An arginine sits at the middle of this site on an actinomycete NADPH azoreductase, partway along a strand that also carries an aspartate and a threonine. Neighbouring helices add a mix of acidic, polar and hydrophobic side chains.

The target sequence is: MPVLHVIVASTRPGRVGPAVARWCAAVAADHGGFDVRTVDLADIGLPFLDEPEHPATGRYHHQHTKDWSTLVDSADAFVFVMPEYNFGFPAVAKNAVDFLYTEWRHKPVGFVSYGMSSGGVRAVQMFKQVVTTVKMHPVTEAVAIPFVNGVIEDGEAADDPGRRAACVRMLDELERLSAALAPLRGERVAS

The binder is a 124-residue nanobody, which starts as: EVQLLESGGGEVQPGGSLRLSCAASGFLLLAYGMSWYRQAPGKQREWVSTIESESDIKYAESVKGRFTISRDNAKNTLYLQMSSLRAEDTAVYYCARGIKYGGDYGDPDGMDVWGQGTLVTVKP

Predicted starting complex, target first:
């Protein structure tokens, strides 16, 4: 079974990203196409990029980079759960991508974004250029959650049939593309 | 520096419970497949349980239903909750870090970091 990382791409105190990620992970678990892992960048705790060599070399100096590399390498697909900050993506998301190179390669990526009126779609559009340069493959199906604080009840994101359907379509595309791209990675082909 | 330190061992009556802890330092425990092994006197080290992720947990048949592996990412600590303990569970218990994700966790040569062990004794 392919491995999906649901990445909580925010770290500020009081963020709603974990609640949104739990909702996404629950939908992914019910979908059944993936072994689902939630990966919270706050738990990863990367400093600002501090590797002396280009990540394409694979010669990582720091243990925090080696830990991050080991975790990311294990995934077959990604979902970034991310807010829109100042019309853009969070700095922590960019930093996490910048640390590695080959570990991202030929893996599909989806987005569950949130924010105010835009639902985070500006952040997603900007982040697509970042993920494509490290050879991740964005899927078109996505989830955007406008006015996200209004959908949080008792620390959980409220389920919505339209939002759930969008998430399922995203997961369908991630599953299909992950299988199609696996031969290009030359490593883990799920049995 | 990368280290694992087990604790929580001791003496217990049959049918009793113990919770073992394994504190990881110098690396993020959640990034790796983590395992418990045990070694009874005069026996080979045997695999007990592995957690690769919260949804990828495996147990040796001899402990299934009685032991629960878990981890606390905030404390960077691995746990083994043991219940319904039997005399054959008497052993030194070790935690171990896998060399890579998805390895053969039945093979101790697939582990690159070991703790010093904690003794569990189940008395009649």
């Amino acid at each position: 079974m392919p491995v999906l990382h649901v990445i909580v791409a925010s770290t500020r105190p009081g963020r709603v990203g974990p609640a949104v990620a739990r909702w996404c992970a629950a939908v992914a678990a019910d979908h059944g196409g993936f072994d689902v892992r939630t990966v919270d960048l706050a738990d990863i705790g990367l400093p600002f990029l501090d590797e002396p060599e280009h990540p394409a070399t694979g010669r990582y100096h720091h243990q925090h980079t080696k830990d991050w590399s080991t975790l990311v390498d294990s995934a077959d697909a990604f979902v970034f759960v991310m807010p829109e900050y100042n019309f853009g993506f969070p700095a922590v998301a960019k930093n996490a991508v910048d640390f590695l190179y080959t570990e991202w390669r030929h893996k599909p990526v989806g987005f569950v974004s949130y924010g105010m009126s835009s639902g985070g779609v500006r952040a997603v559009q900007m982040f697509k250029q970042v993920v494509t340069t490290v050879k991740m493959h964005p899927v078109t199906e996505a989830v955007a959650i406008p006015f996200v604080n209004g959908v949080i009840e008792d620390g959980e994101a409220a389920d919505d049939p339209g939002r759930r359907a969008a998430c399922v379509r995203m997961l369908d595309e991630l599953e299909r593309l992950s299988a199609a791209l696996a031969p290009l990675r030359g490593e883990r082909v799920a049995s | 520096e990368v280290q694992l330190l087990e604790s929580g061992g001791g003496e217990v009556q049959p049918g009793g419970s113990l919770r073992l802890s394994c504190a990881a330092s110098g690396f993020l425990l959640l990034a790796y497949g983590m395992s418990w092994y045990r070694q009874a006197p005069g026996k080979q080290r045997e695999w007990v349980s592995t957690i690769e992720s919260e949804s990828d947990i495996k147990y040796a048949e001899s402990v299934k239903g009685r032991f629960t592996i878990s981890r606390d990412n905030a404390k960077n600590t691995l746990y083994l909750q043991m219940s319904s303990l039997r005399a054959e569970d008497t052993a030194v218990y070790y935690c171990a870090r896998g060399i890579k994700y998805g390895g053969d966790y039945g093979d101790p040569d697939g582990m690159d970091v070991w703790g010093q062990g904690t003794l569990v004794t189940v008395k009649p």

Residues are numbered sequentially along each chain, not by an antibody scheme. The structures are computed, so every effect on binding is a prediction rather than a measurement.

At the start, CDR1 lies against the target's helices: the binder's F27 touches Q63, L28 touches I44 and D67, A31 rests on D67, and Y32 hydrogen-bonds to Q63 and D67. CDR2 meets the target's strand at D35, V36 and R37, the central arginine, which Y101 of CDR3 also reaches. Each variant is made from the baseline, the best design so far, and its swaps carry forward only if it scores above that baseline.

The first variant, E54D in CDR2, is predicted to bind far worse. It has no reliable pose, yet the original glutamate makes no steady contact with the target, so the contacts do not explain the loss.

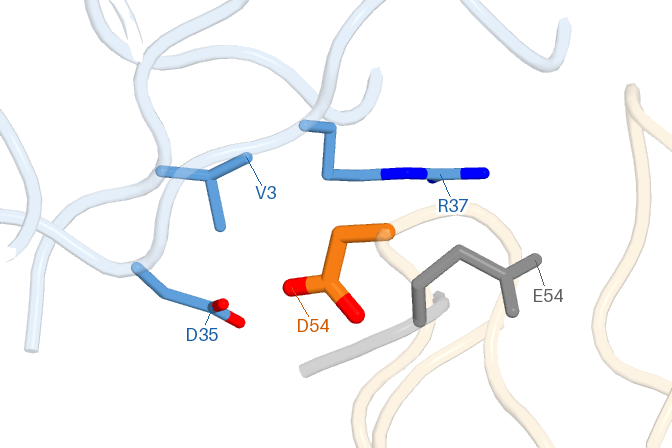
E54D laid onto the baseline pose near target V3, D35 and R37, with the old side chain gray, the new one orange and target residues blue. These views use one predicted model apiece and draw its polar contacts as dashes; a bond that most other predictions lack is treated as absent in the text.

With Y32H and E52Q together, predicted affinity falls sharply, and the binder cannot be placed with confidence. In the baseline, Y32 hydrogen-bonds to target Q63 and D67 and leans on T70, while E52 only grazes target R37. A histidine too short to replace the tyrosine is the likelier cause, though neither swap is tested alone.

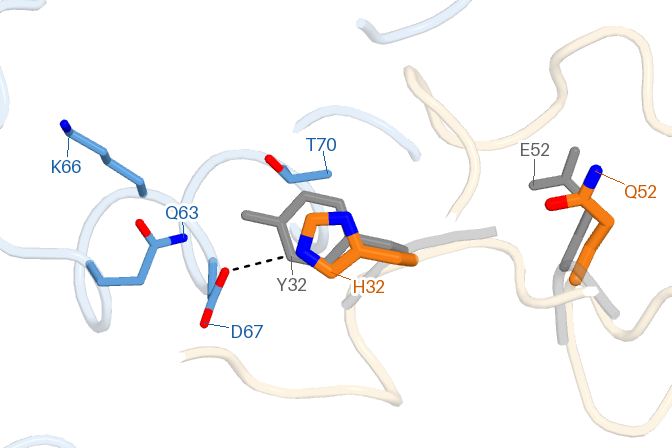
Y32H and E52Q, with target Q63, K66, D67 and T70.

A31I scores far below the baseline. The alanine's methyl group sits directly against target D67, and with isoleucine no convincing complex forms. A branched, greasy side chain probably crowds that acidic stretch of helix.

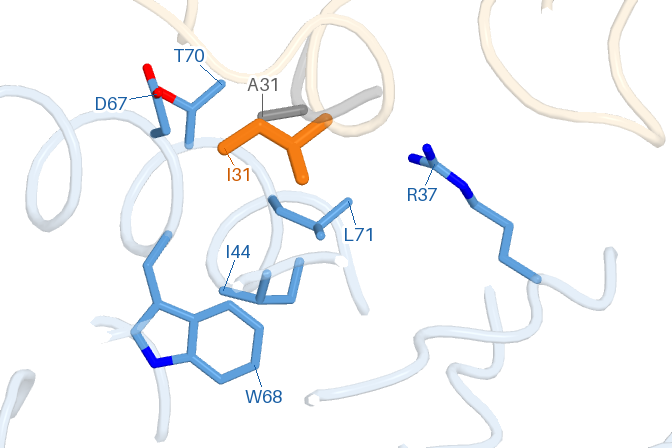
A31I laid onto the baseline pose, among target R37, I44, D67, W68, T70 and L71.

Pairing Y32N with S55N makes predicted affinity much lower, and the pose becomes uncertain. Asparagine lacks the ring and reach that Y32 uses on the target helix. It is also bulkier than S55, which hydrogen-bonds to target D35 and the backbone of V36. Either change could be responsible.

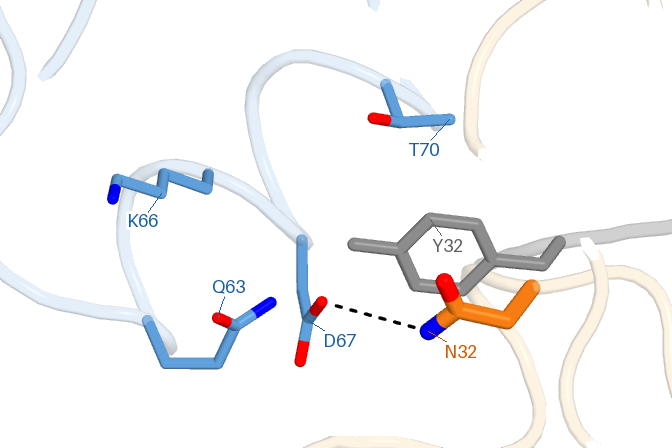
Y32N beside target Q63, K66, D67 and T70.

F27Y leaves predicted affinity about the same, so phenylalanine stays. Both rings lie against target Q63, and the added hydroxyl finds no partner, which suggests that the ring is what makes this contact.

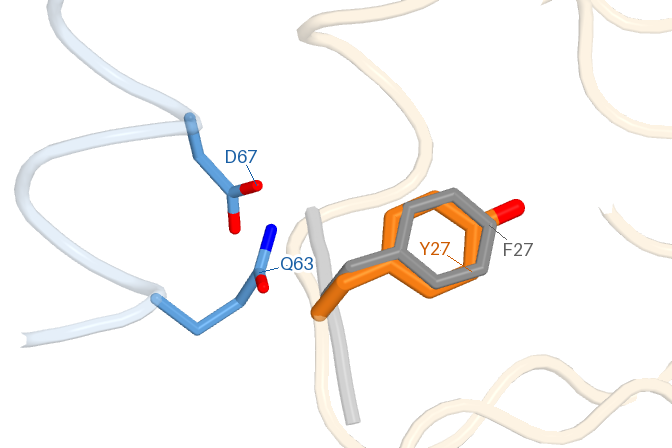
F27Y beside target Q63 and D67.

The variant with F27N and Y101T is predicted to bind far worse and has no dependable pose. It removes the ring that covers target Q63, along with the tyrosine that hydrogen-bonds to target R37 and lies against R37 and S74. Small polar replacements presumably cannot fill those spaces, but the cost cannot be divided between them.

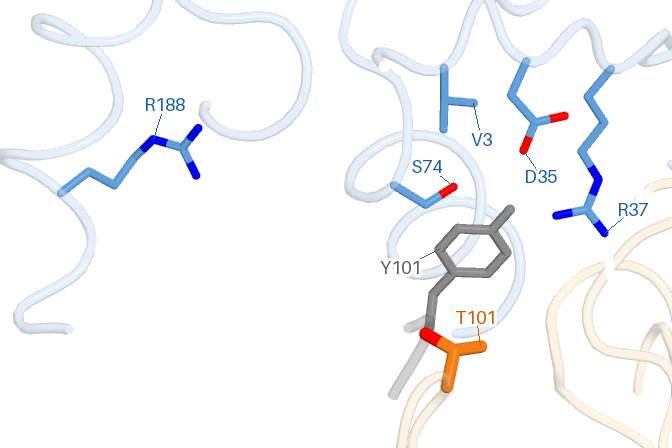
Y101T with target V3, D35, R37, S74 and R188.

With S55T and G103R, predicted affinity rises, and both swaps enter the baseline. Threonine keeps the serine's hydrogen bond to the backbone of target V36 but gives up the one to D35. Position 103, in CDR3, has no steady contact before or after. A branched threonine may stiffen CDR2, and arginine may suit the acidic surface from a distance, but the contacts do not account for the gain.

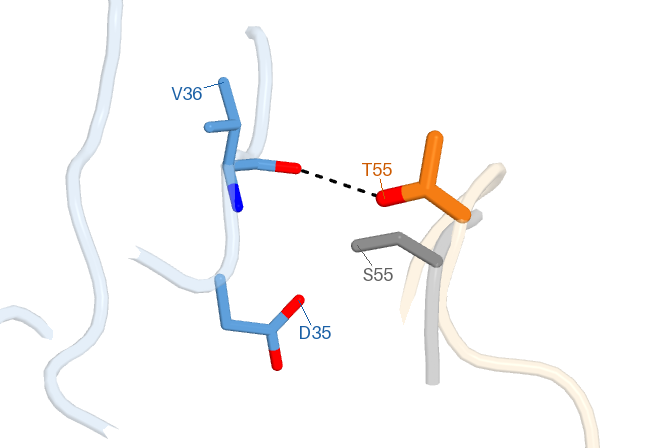
S55T against target D35 and V36.

Next come E52L and D56N, which score above the baseline and are kept. The binder's D56 sits close to target D35, like charge against like, whereas N56 hydrogen-bonds to that aspartate and nestles against it. E52 only brushes target R37, while L52 bonds to it through its backbone. Trading repulsion for a hydrogen bond is an attractive explanation, although either swap may contribute.

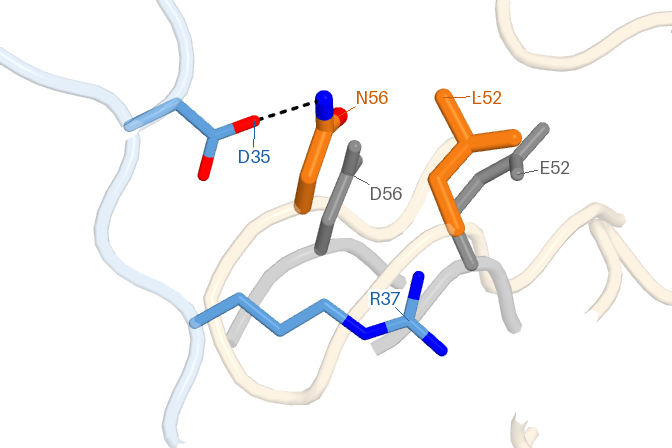
D56N and E52L with target D35 and R37.

Combining A31H with T55Q gives much lower predicted affinity and no trustworthy pose. Both swaps enlarge residues that sit close to the target, A31 against D67 and T55 at the backbone of V36. Crowding would fit the earlier variants carrying A31I and S55N, though here the effects are entangled.

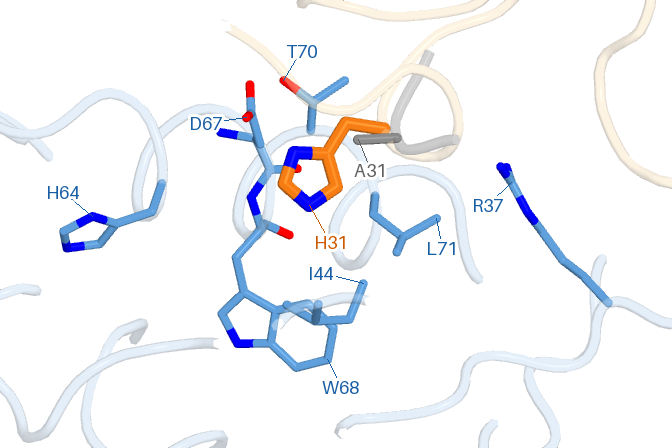
A31H laid onto the baseline pose, among target R37, I44, H64, D67, W68, T70 and L71.

Predicted affinity falls steeply with F27R. The ring against target Q63 becomes a flexible, charged chain, and the binder no longer settles into a clear position. Since tyrosine is tolerated and the asparagine variant is not, this pose seems to need an aromatic residue here.

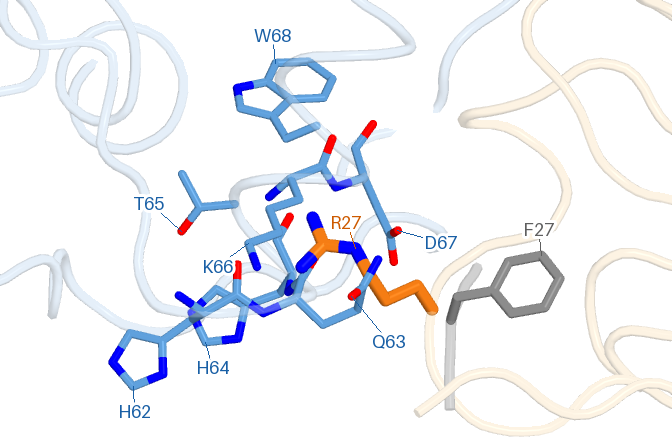
F27R laid onto the baseline pose, alongside target residues H62 through W68.

S53T is predicted to bind better and becomes the baseline. The swap adds only a methyl group, yet the binder shifts. Where serine rests on target R37, threonine rests on D35. In CDR1, F27 leaves target Q63, and L28 loses both its contact with I44 and its backbone hydrogen bond to D67. In exchange, the binder's L30 settles against target R37, V39 and L71. Burying a leucine between hydrophobic side chains and the arginine's aliphatic stem plausibly outweighs what is given up.

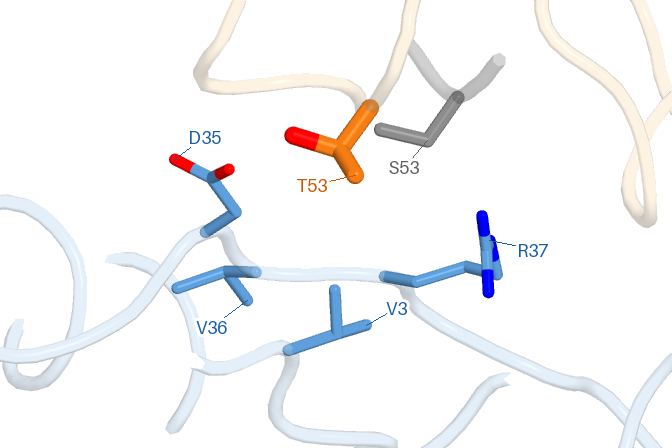
S53T with target V3, D35, V36 and R37.

E54D returns alongside P108E, and the variant scores below the baseline. By now the binder's E54 is well engaged: it pairs backbone to backbone with target V36, lies along V36, R37 and T38, and hydrogen-bonds to the backbone and side chain of T38. Aspartate keeps the hydrogen bonds but loses the snug fit against T38. Its shorter reach may be the cost, although the charge added at position 108, which makes no steady contact, could also matter.

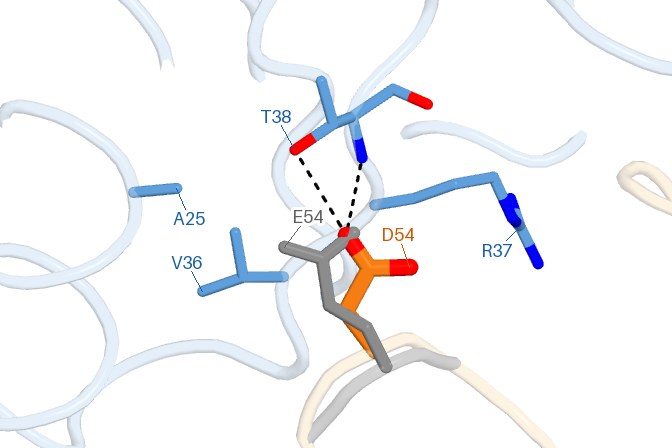
E54D with target A25, V36, R37 and T38.

With E54G alone, predicted affinity is far lower. Glycine makes no steady contact with the strand, and the binder slips back toward its earlier pose: F27 and L28 recover their old contacts, while L30 leaves target R37, V39 and L71. The glutamate's grip appears to hold the arrangement that seats L30.

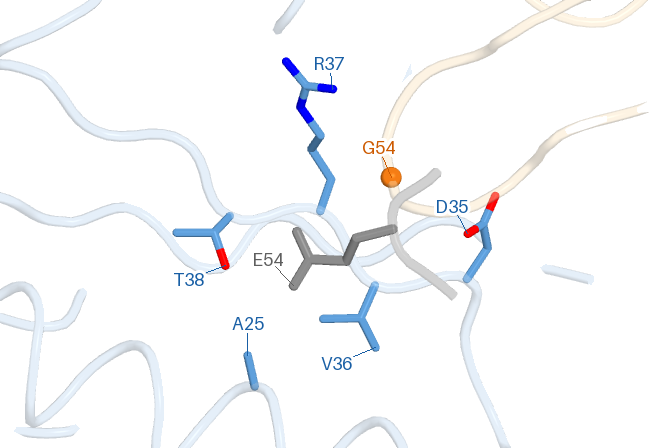
E54G with target A25, D35, V36, R37 and T38.

L28N plus E54Y is predicted to bind much worse, with no credible pose. L28 still touches target D67 in the baseline, so changing it may cost something. A bulky tyrosine is also unlikely to reproduce the glutamate's hydrogen bonds to target T38.

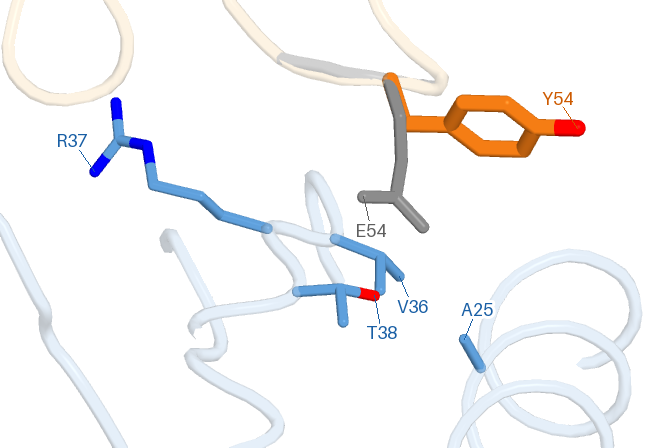
E54Y laid onto the baseline pose, near target A25, V36, R37 and T38.

Predicted affinity falls with L52I and R103L. Leucine at 52 now only skims target R37, as does isoleucine, and neither residue at 103 holds a steady contact. The binder's T53 even gains a contact with R37, so the contacts leave this drop unexplained. Loss of the positive charge is one possibility.

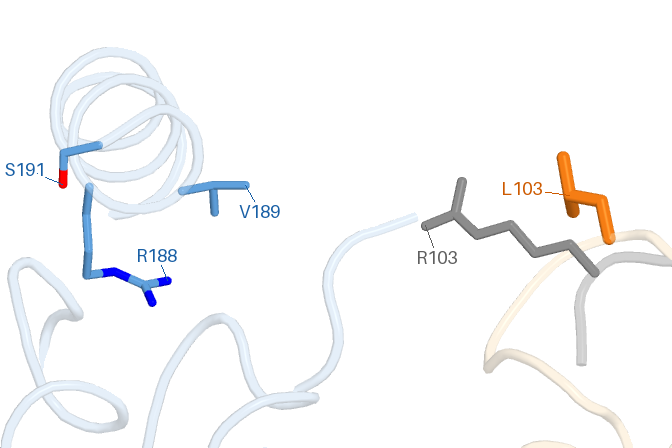
R103L with target R188, V189 and S191.

A variant carrying E54G and N56Q scores far below the baseline. The glycine hardly reaches the strand, and glutamine loses the asparagine's hydrogen bond to target D35. The pose again reverts, with the binder's L30 unseated and F27 and L28 back in their old places. E54G does this by itself, so the separate cost of N56Q is unknown.

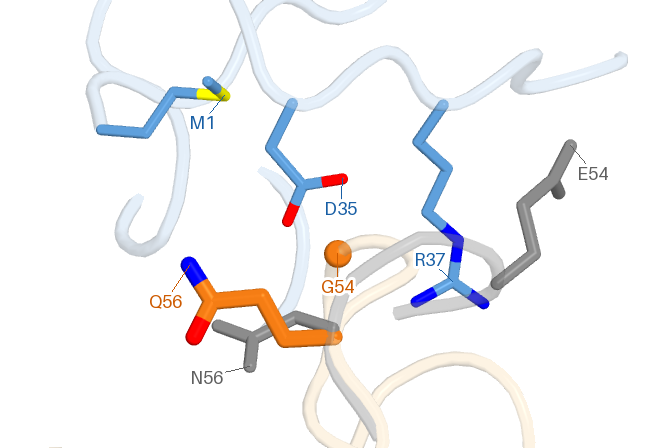
E54G and N56Q, with the baseline binder laid onto the new pose, near target M1, D35 and R37.

For T53N with R103Y, predicted affinity is much lower. Asparagine only glances off target D35, where threonine sits firmly, and position 103 still has no steady partner. Once more the binder's L30 loses its packing as F27 and L28 regain their contacts. Serine at 53 also gives this older pose, which suggests that threonine's shape favors the newer one, though R103Y may share in the loss.

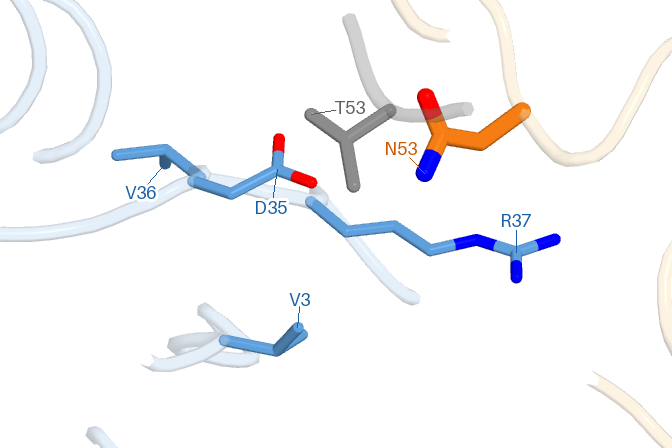
T53N with target V3, D35, V36 and R37.

With L30E and R103M, the variant is predicted to bind far worse, and its placement is unreliable. In the baseline pose, glutamate would put a charge against target V39 and L71, a penalty that nearby R37 may be unable to repay. R103 has no steady contact to lose, but its removal could contribute.

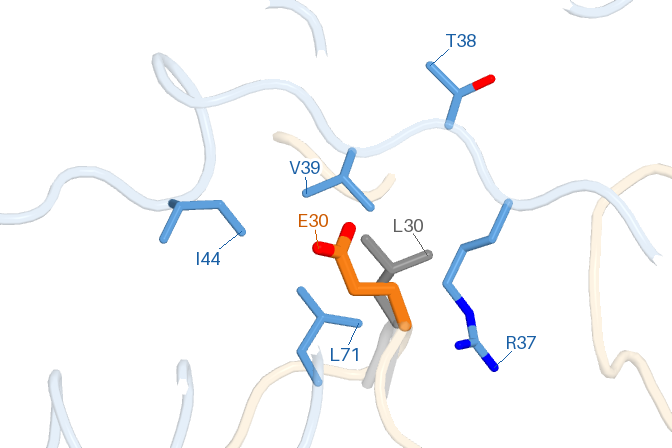
L30E laid onto the baseline pose, among target R37, T38, V39, I44 and L71.

The best design is therefore the one that adds S53T to S55T, G103R, E52L and D56N. Its predicted affinity is far higher than the starting design's, and its interface is modelled with confidence.

Its sequence is: EVQLLESGGGEVQPGGSLRLSCAASGFLLLAYGMSWYRQAPGKQREWVSTILTETNIKYAESVKGRFTISRDNAKNTLYLQMSSLRAEDTAVYYCARGIKYGRDYGDPDGMDVWGQGTLVTVKP

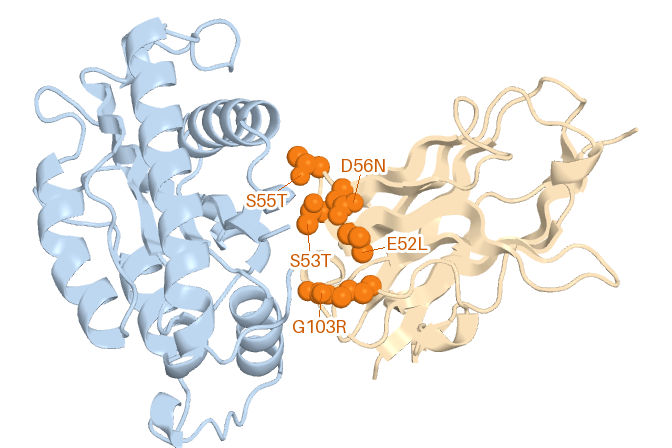
The final complex, with the target pale blue, the binder pale orange and side chains that differ from the start as orange spheres.

The predictions favor a binder whose CDR2 follows the target strand from D35 to T38. That means threonine at 53 against D35, glutamate at 54 pairing with V36 and reaching T38, a small hydroxyl residue such as threonine at 55 for the V36 backbone, and neutral asparagine at 56 to bond with D35. In CDR1, they favor leucine at 30 against target R37, V39 and L71, and a small alanine at 31 beside T70 and L71, supported by L28 on target D67 and Y32 on T70.

The binder's L52 and R103 are worth keeping, though neither is tested alone or steadily engaged in the final complex. Its aromatic residues at 27 and 101 contact the target in the starting pose but not steadily in the final one. The things to avoid are bulk at binder positions 31 and 55, an acid facing target D35, charge at binder position 30, and swaps at 53 or 54 that loosen the hold on the strand and let L30 slip from its hydrophobic patch.